The target was the glutathione-regulated potassium-efflux system protein KefC from Dehalobacterium formicoaceticum.

Target sequence: MKLFEKKKTDYTVIIGCGRFGSSLANALCNGGGVVLVIDRNNDAFSKIVAPSLYLGFTTLIGDATDIDVLREAQVEKATAVIVATNNDNTNIMIAQIVKELFKKERVIAKLNDTERECVYRKLGIDTISPAALFVKESCSWLSGAQEAVDV

Starting minibinder sequence: GPEEEAEIMRNLLKDIGNDELLEAFEEVVKTSGPLLAILFAVENMSDEEYDAFVEYSKEYYAQ

Predicted starting complex, target first:
């Protein structure tokens, strides 16, 4: 047990329990950390199917644009906050609240519409876009295959 | 963990025959890791495919 005595336990807060948020929660379960998932709708949590009785996993019903919900989740203690509702503007607003009011720097917002990514990055908001991820990987593949020409 | 969830996704995509998404998923696994590949795949599958993925996950964790 001495290998783990002085390590900090990860505390990940996931805001939104749609496909992205629930899949992230499932992947993080049993990883030795704590996961809290916030969603306005209790029914959304049924998508979390990896050991639902895992002691480091919990849910909070609430609207994360409400500062009291974020305070209840103790987001300032989170090692990471992922904001993945279905609304890009909501995600950016919550990410800004988490960074500015709760002083949490490790926050990333899911962005469905990639046309605004440059603007949000200039505002200091880290974003992740599933569609842009595929394009980035395709471009990386093409560059590797034609290194002598494109370098 | 991410490796377990990625294996579930791989098996689903093979079983339903979505070879295009499977190929893209494996490329993301290779370049960005299993976690991001899972997140990419769930956002790019149909409602029916996603429901099947949830069912595969339920069966995996029920064992």
């Amino acid at each position: 047990m001495k290998l783990f005595e002085k390590k900090k336990t990860d505390y990940t807060v996931i805001i939104g329990c749609g496909r992205f948020g629930s899949s992230l929660a499932n992947a993080l379960c049993n990883g030795g950390g704590v996961v809290l998932v916030i969603d306005r709708n209790n029914d959304a949590f049924s998508k979390i199917v990896a050991p639902s009785l895992y002691l480091g996993f919990t849910t909070l019903i609430g609207d994360a644009t409400d500062i009291d919900v974020l305070r209840e989740a103790q987001v300032e203690k989170a090692t990471a906050v992922i904001v993945a509702t279905n609304n890009d503007n909501t995600n950016i607003m919550i990410a800004q609240i988490v960074k500015e009011l709760f002083k949490k720097e490790r926050v990333i917002a899911k962005l469905n519409d990639t046309e605004r990514e440059c603007v949000y990055r200039k505002l200091g908001i880290d974003t992740i876009s599933p569609a842009a991820l595929f394009v980035k990987e395709s471009c990386s593949w093409l560059s590797g295959a034609q290194e002598a020409v494109d370098v | 963990g991410p490796e377990e969830e990625a294996e579930i996704m791989r098996n689903l995509l093979k079983d339903i025959g979505n070879d295009e998404l499977l190929e893209a998923f494996e490329e993301v696994v290779k370049t960005s890791g299993p976690l991001l590949a899972i997140l990419f795949a769930v956002e790019n599958m149909s409602d029916e495919e996603y429901d099947a993925f949830v069912e595969y996950s339920k069966e995996y964790y029920a064992q």

All structures and changes in binding were computed rather than measured.

## Candidate 1: Asn44

Changing the binder's asparagine 44 to glutamate was a predicted gain for binding. In helix 3, Asn44 had only grazed the target's Pro130, and Glu44 made similarly faint contact with Ala131. Elsewhere, the binder's Glu27 now lay near the like-charged target Glu137. Neither change explained the improvement. This candidate became the parent sequence, the basis for further substitutions.

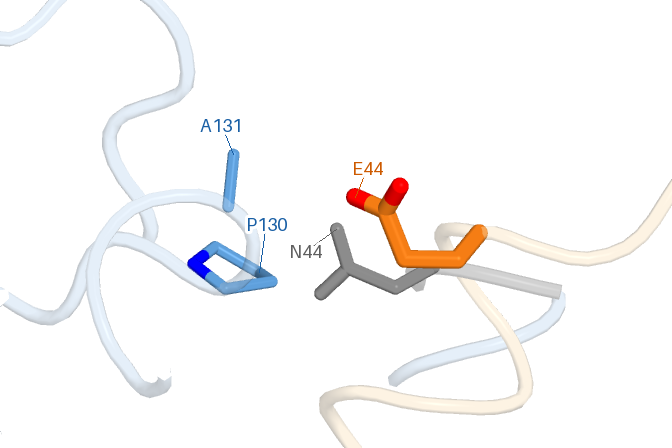
Asparagine 44 to glutamate near target Pro130 and Ala131, with the old side chain gray, the new one orange and target residues blue. Throughout, dashed lines are the polar contacts of just the one model drawn; the discussion ignores those that don't recur across predictions.

## Candidate 2: Leu39 and Glu43

Once leucine 39 was changed to phenylalanine and glutamate 43 to arginine, the binder was expected to grip the target far more loosely than the parent sequence did. In helix 3, Leu39 had nestled against target Phe20, Ser23 and Leu24, while Glu43 met Phe20 and Pro130 and formed a salt bridge with Lys110. The variant could not be placed reliably. Crowding by the ring or repulsion between arginine and lysine could have been responsible, and both substitutions were discarded.

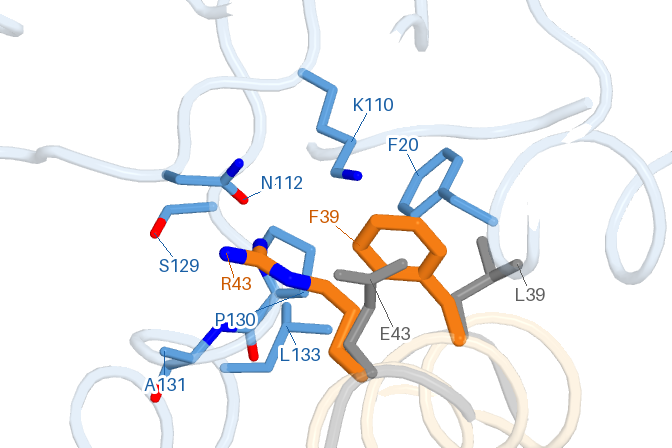
Leucine 39 to phenylalanine and glutamate 43 to arginine, overlaid on the parent pose near target Phe20, Lys110 and Pro130.

## Candidate 3: Glu5

With the parent sequence as the baseline, glutamate 5 to arginine sharply lowered predicted affinity. Glu5, in helix 1, had rested against target Asn26 and Ala27, whereas the variant had no dependable binding orientation. Glu5 had formed no salt bridge with the target, so it was unclear whether arginine's charge or length was at fault. Glutamate stayed.

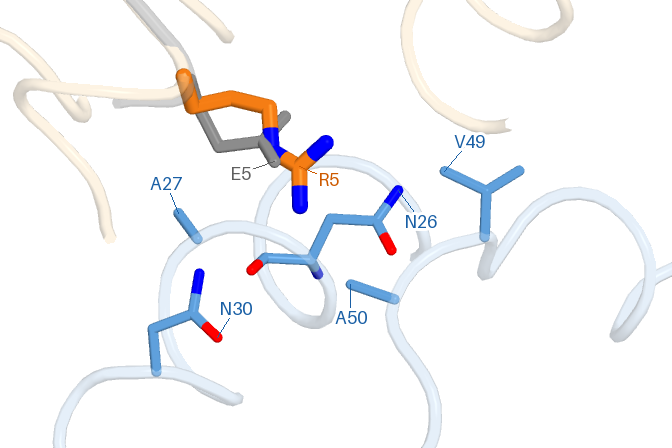
Glutamate 5 to arginine, overlaid on the parent pose beside target Asn26 and Ala27.

## Candidate 4: Glu43 and Tyr61

The variant combining glutamate 43 to methionine with tyrosine 61 to valine was computed to be highly detrimental. Methionine could not reproduce the salt bridge from helix 3 to target Lys110, and valine offered less surface than the helix 4 tyrosine that had covered target Val49 and Ala50. Either loss might explain why no convincing complex emerged. Neither substitution was kept.

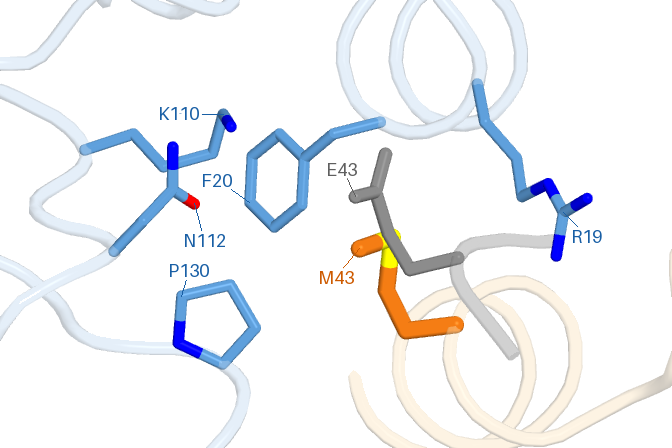
Glutamate 43 to methionine among target Phe20, Lys110 and Pro130.

## Candidate 5: Glu27

Here glutamate 27 to arginine kept predicted binding about steady. In helix 2, Glu27 had placed a negative charge near target Glu137, while Arg27 lay against that residue and formed a salt bridge. The pairing looked favorable, but the cost of taking charged groups out of water may have offset the attraction. The parent sequence was retained.

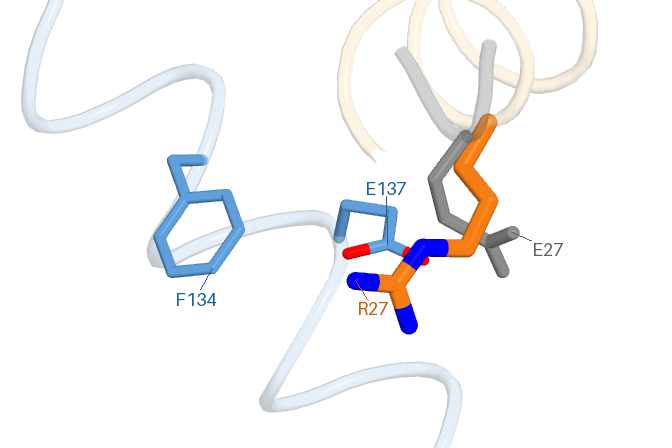
Glutamate 27 to arginine beside target Phe134 and Glu137.

## Candidate 6: Met45

Methionine 45 to alanine left the design a much weaker predicted binder. Met45, in the loop between helices 3 and 4, had hydrogen-bonded to target Arg19 through its backbone. Alanine has the same backbone atoms, yet the variant's placement became uncertain, suggesting that the methionine side chain helped shape the loop. Met45 was kept.

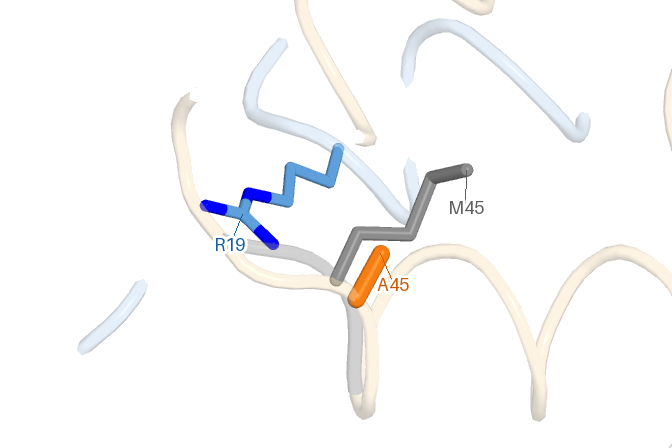
Methionine 45 to alanine near target Arg19.

## Candidate 7: Val42

Valine 42 to threonine was a large loss for modelled binding. From helix 3, Val42 had pressed against target Arg19 and Ser23, with its backbone hydrogen-bonded to Arg19. The variant gave no trustworthy complex and was dropped. Threonine is nearly valine's size but replaces a methyl group with a hydroxyl, so the site probably tolerated polarity poorly.

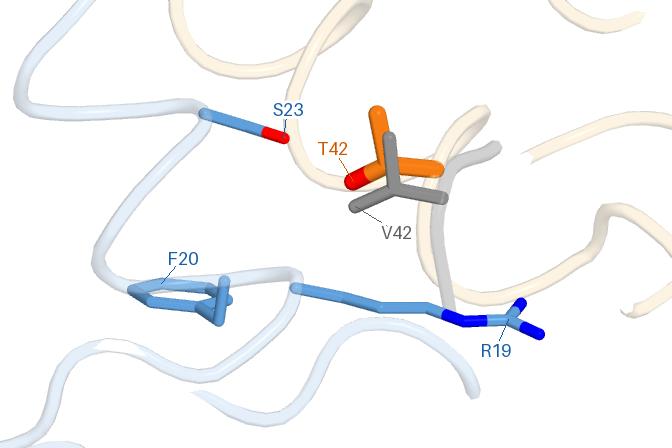
Valine 42 to threonine beside target Arg19, Phe20 and Ser23.

## Candidate 8: Leu35 and Phe53

With leucine 35 changed to valine and phenylalanine 53 to tyrosine, the binder was expected to hold the target about as tightly as the parent sequence did. Leu35, in helix 3, had packed against target Leu24, while the shorter valine only brushed Leu24 and Ala27. In helix 4, either ring at position 53 merely skimmed target Ser23. Both sites appeared to tolerate conservative changes, but neither substitution was carried forward.

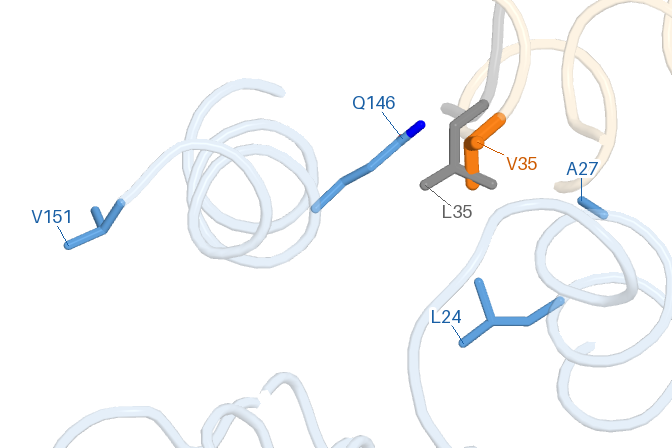
Leucine 35 to valine near target Leu24 and Ala27.

## Candidate 9: Met45 and Tyr50

Relative to the parent sequence, methionine 45 to aspartate with tyrosine 50 to tryptophan greatly lowered predicted affinity. The Met45 backbone had bonded to target Arg19, while Tyr50, in helix 4, lay against target Arg19 and Lys47 and hydrogen-bonded to Ser22. No reliable arrangement was found for the variant, which was set aside. A charge in the loop, a bulkier ring or both may have disturbed the fit around Arg19.

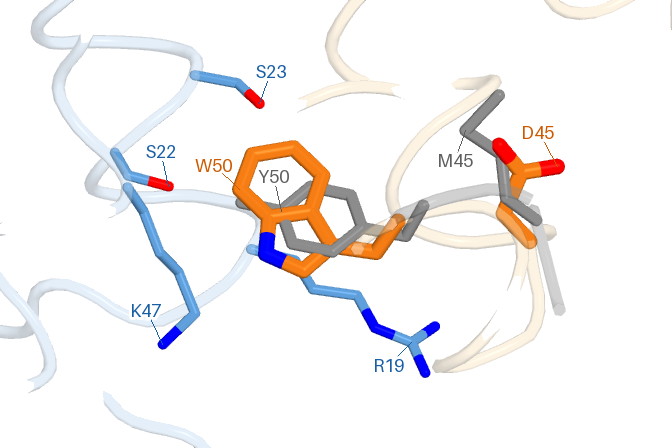
Tyrosine 50 to tryptophan and methionine 45 to aspartate around target Arg19, Ser22 and Lys47.

## Candidate 10: Glu27

For glutamate 27 to methionine, the computed verdict was inconsequential. Methionine removed the negative charge near target Glu137 and leaned on Phe134, while the binder's Pro2 gained contact with target Ala27. Since neither arginine nor methionine had helped, the apparent repulsion at this helix 2 position probably cost little. Glu27 remained.

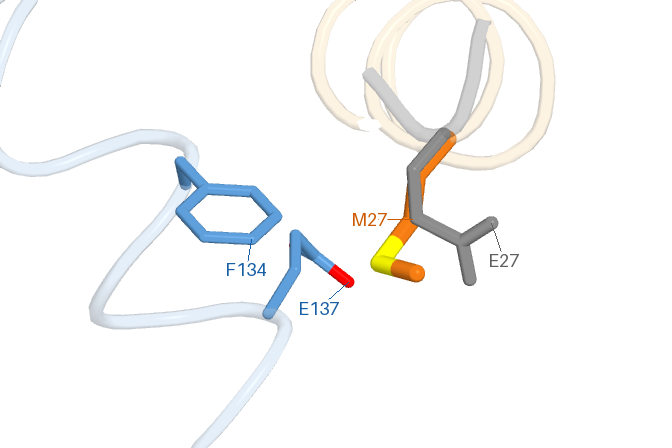
Glutamate 27 to methionine beside target Phe134 and Glu137.

## Candidate 11: Tyr50

Here tyrosine 50 to phenylalanine raised predicted binding. The helix 4 ring still lay against target Arg19 and Lys47, whose long side chains offer nonpolar surface, but the hydrogen bond to Ser22 disappeared. A hydroxyl must shed water to enter an interface, and this bond may not have repaid that cost. Phe50 joined Glu44 in the parent sequence.

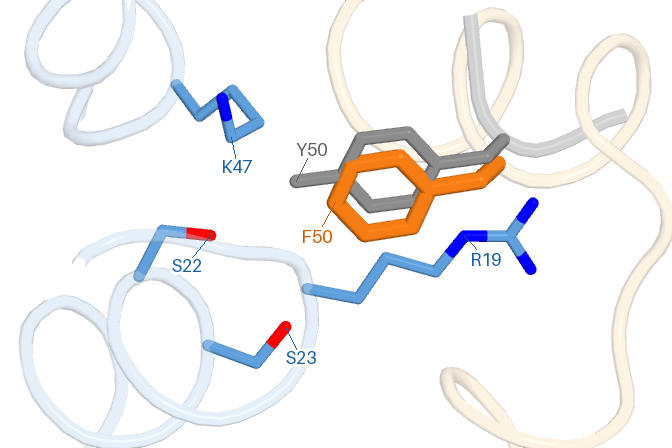
Tyrosine 50 to phenylalanine among target Arg19, Ser22 and Lys47.

## Candidate 12: Met45

Methionine 45 to leucine made the design a weaker binder in the prediction. The loop kept its backbone hydrogen bond to target Arg19, but the binder's Glu43 lost its packing against target Phe20. Leucine cost less than alanine had, suggesting that hydrophobic bulk replaced only part of methionine's support for this region. The substitution was rejected.

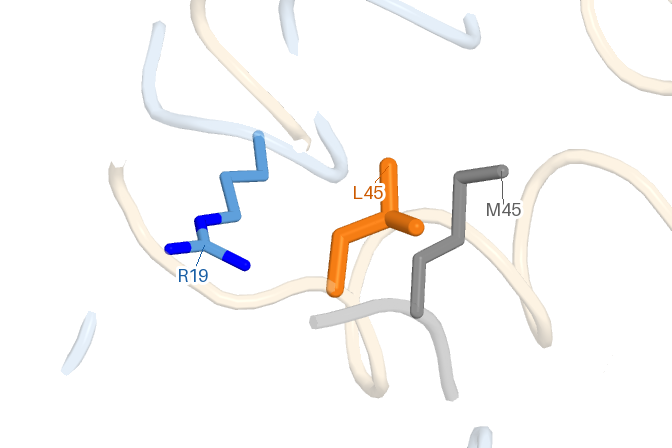
Methionine 45 to leucine near target Arg19.

## Candidate 13: Val42

Valine 42 to tyrosine was a major predicted loss for binding. Valine had fitted against target Arg19 and Ser23, whereas the variant could not be positioned with any certainty. Taken with the threonine result, this implied that the helix 3 site needed a side chain both compact and nonpolar. Val42 stayed.

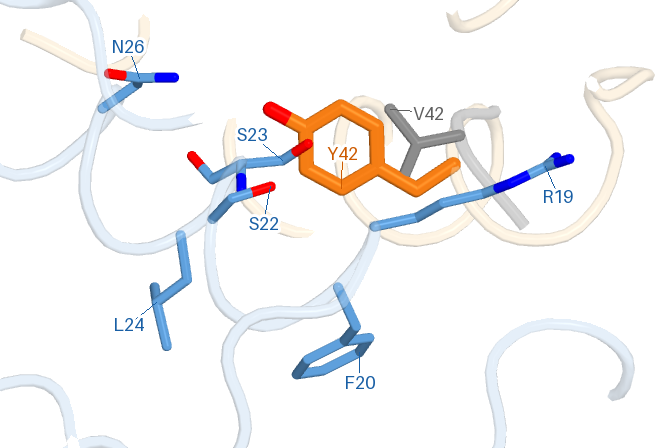
Valine 42 to tyrosine, overlaid on the parent pose near target Arg19, Phe20 and Ser23.

## Candidate 14: Leu36 and Tyr61

After leucine 36 was changed to valine and tyrosine 61 to histidine, the modelled grip was far looser than that of the parent sequence. In helix 3, Val36 scarcely reached target Leu133, which leucine had packed against. His61 only grazed target Val49, where tyrosine had covered Val49, Ala50 and Pro51. The binder's Ala24 also lost contact with target Phe134. Packing thinned at separate sites, so neither substitution could take the blame alone, and both were dropped.

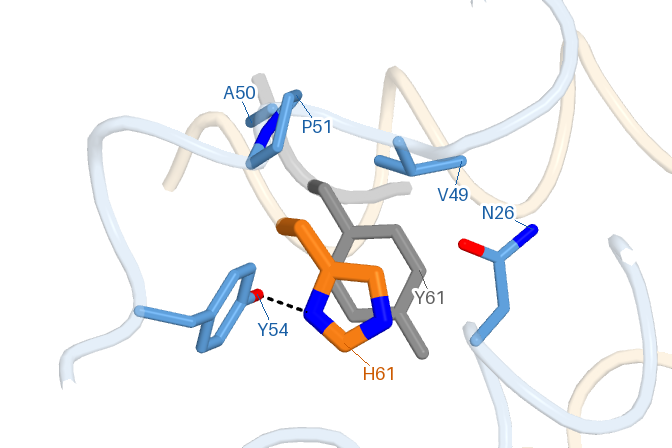
Tyrosine 61 to histidine beside target Val49, Ala50 and Pro51.

## Candidate 15: Tyr61

Compared with the parent sequence, tyrosine 61 to serine lowered predicted affinity. Packing from helix 4 across target Val49, Ala50 and Pro51 dwindled to a light touch on Val49. This candidate isolated position 61 and suggested that the target's nonpolar loop favored a broad ring over a small polar group. Tyr61 was retained.

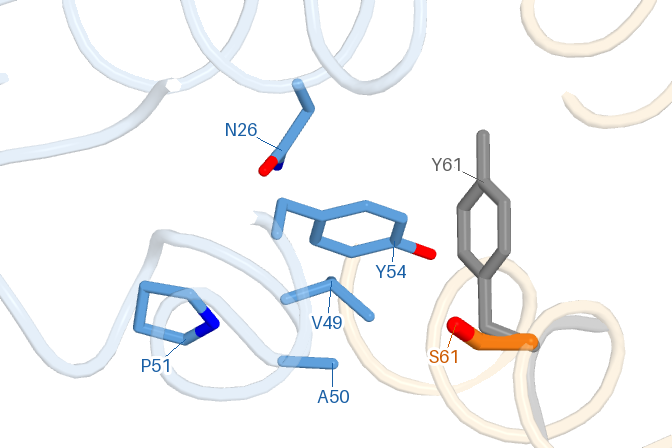
Tyrosine 61 to serine beside target Val49, Ala50 and Pro51.

## Candidate 16: Gly1 and Tyr61

Glycine 1 to aspartate together with tyrosine 61 to isoleucine was computed to be strongly detrimental. At the binder's amino terminus, a hydrogen bond between backbones shifted from target Cys29 to Ala27. Ile61 held on to target Val49 and Ala50 but missed Pro51. Hydrophobicity may not have made up for tyrosine's reach, although the altered terminus could also have contributed. Neither substitution was adopted.

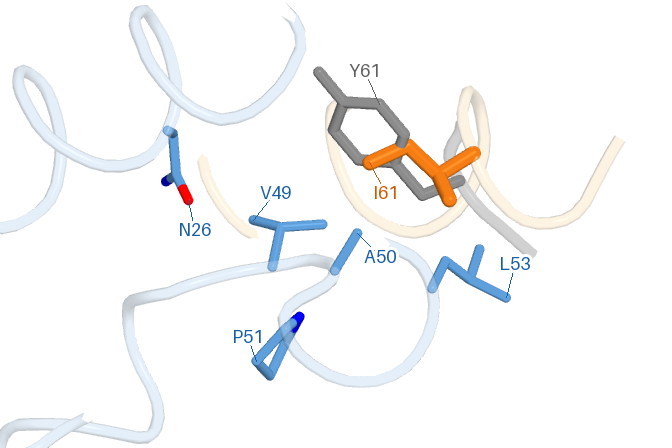
Tyrosine 61 to isoleucine beside target Val49, Ala50 and Pro51.

## Candidate 17: Ala24 and Ser32

Here alanine 24 to lysine and serine 32 to lysine, made together, raised predicted binding. Both lay in helix 2. Lys24 rested on target Phe134 as alanine had. Ser32 had lacked a consistent contact in the parent sequence, whereas Lys32 packed against target Leu133 and hydrogen-bonded to its backbone. The binder's Glu27 also gained contact with target Phe134. Lysine's long hydrocarbon stem and terminal amine plausibly suited a nonpolar surface with accessible backbone, though neither substitution was tested alone. Both were kept.

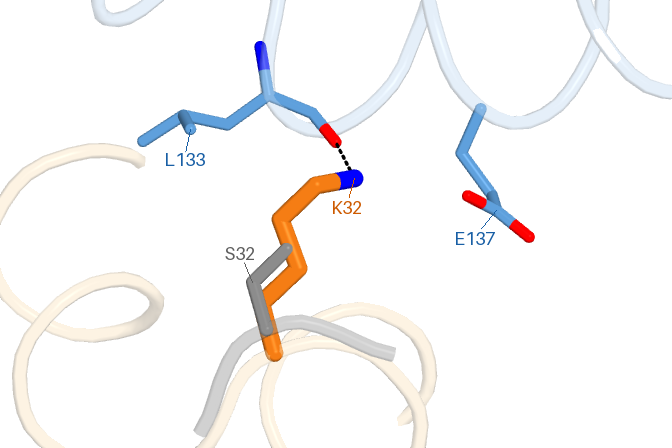
Serine 32 to lysine near target Leu133 and Glu137.

## The resulting design

Candidate 17 was the best design overall and was predicted to bind far better than the starting minibinder. It carried alanine 24 to lysine, serine 32 to lysine, asparagine 44 to glutamate and tyrosine 50 to phenylalanine.

Final sequence: GPEEEAEIMRNLLKDIGNDELLEKFEEVVKTKGPLLAILFAVEEMSDEEFDAFVEYSKEYYAQ

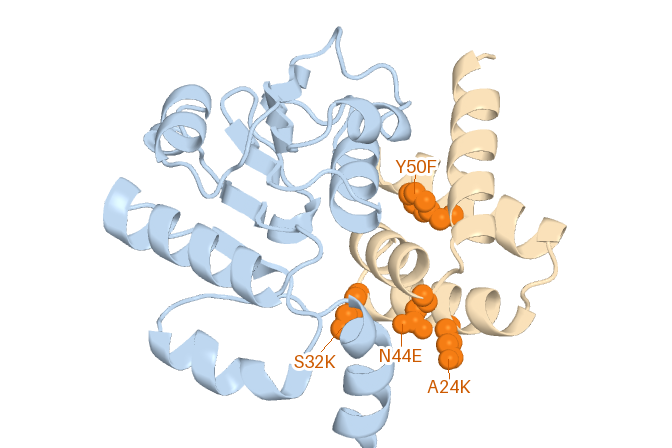
The final complex, with the target pale blue, the binder pale orange and the substituted side chains as orange spheres.

## What the predictions favored

Around target Arg19, the predictions favored a binder with compact, nonpolar Val42, methionine at loop position 45 and phenylalanine at 50, alongside an untested salt bridge from Asp47. The best design also kept Leu39 against target Phe20, Ser23 and Leu24, acidic Glu43 beside target Lys110, and Glu5 against target Asn26 and Ala27. Glutamate was preferred at 44 for no evident structural reason.

The target's nonpolar patches favored broad coverage: the binder's Tyr61 spanned target Val49 to Pro51, while its Lys24, Glu27, Val28, Lys32, Leu36 and Phe40 gathered around target Leu133 and Phe134.

The predictions argued against polarity or bulk at binder position 42, replacing Met45, arginine at 5 and shrinking Tyr61. Changes at 36, 39 and 43 also fared poorly, though only paired substitutions tested them. Overall, preserving close packing appeared more useful than adding a salt bridge at 27 or keeping a hydrogen bond at 50.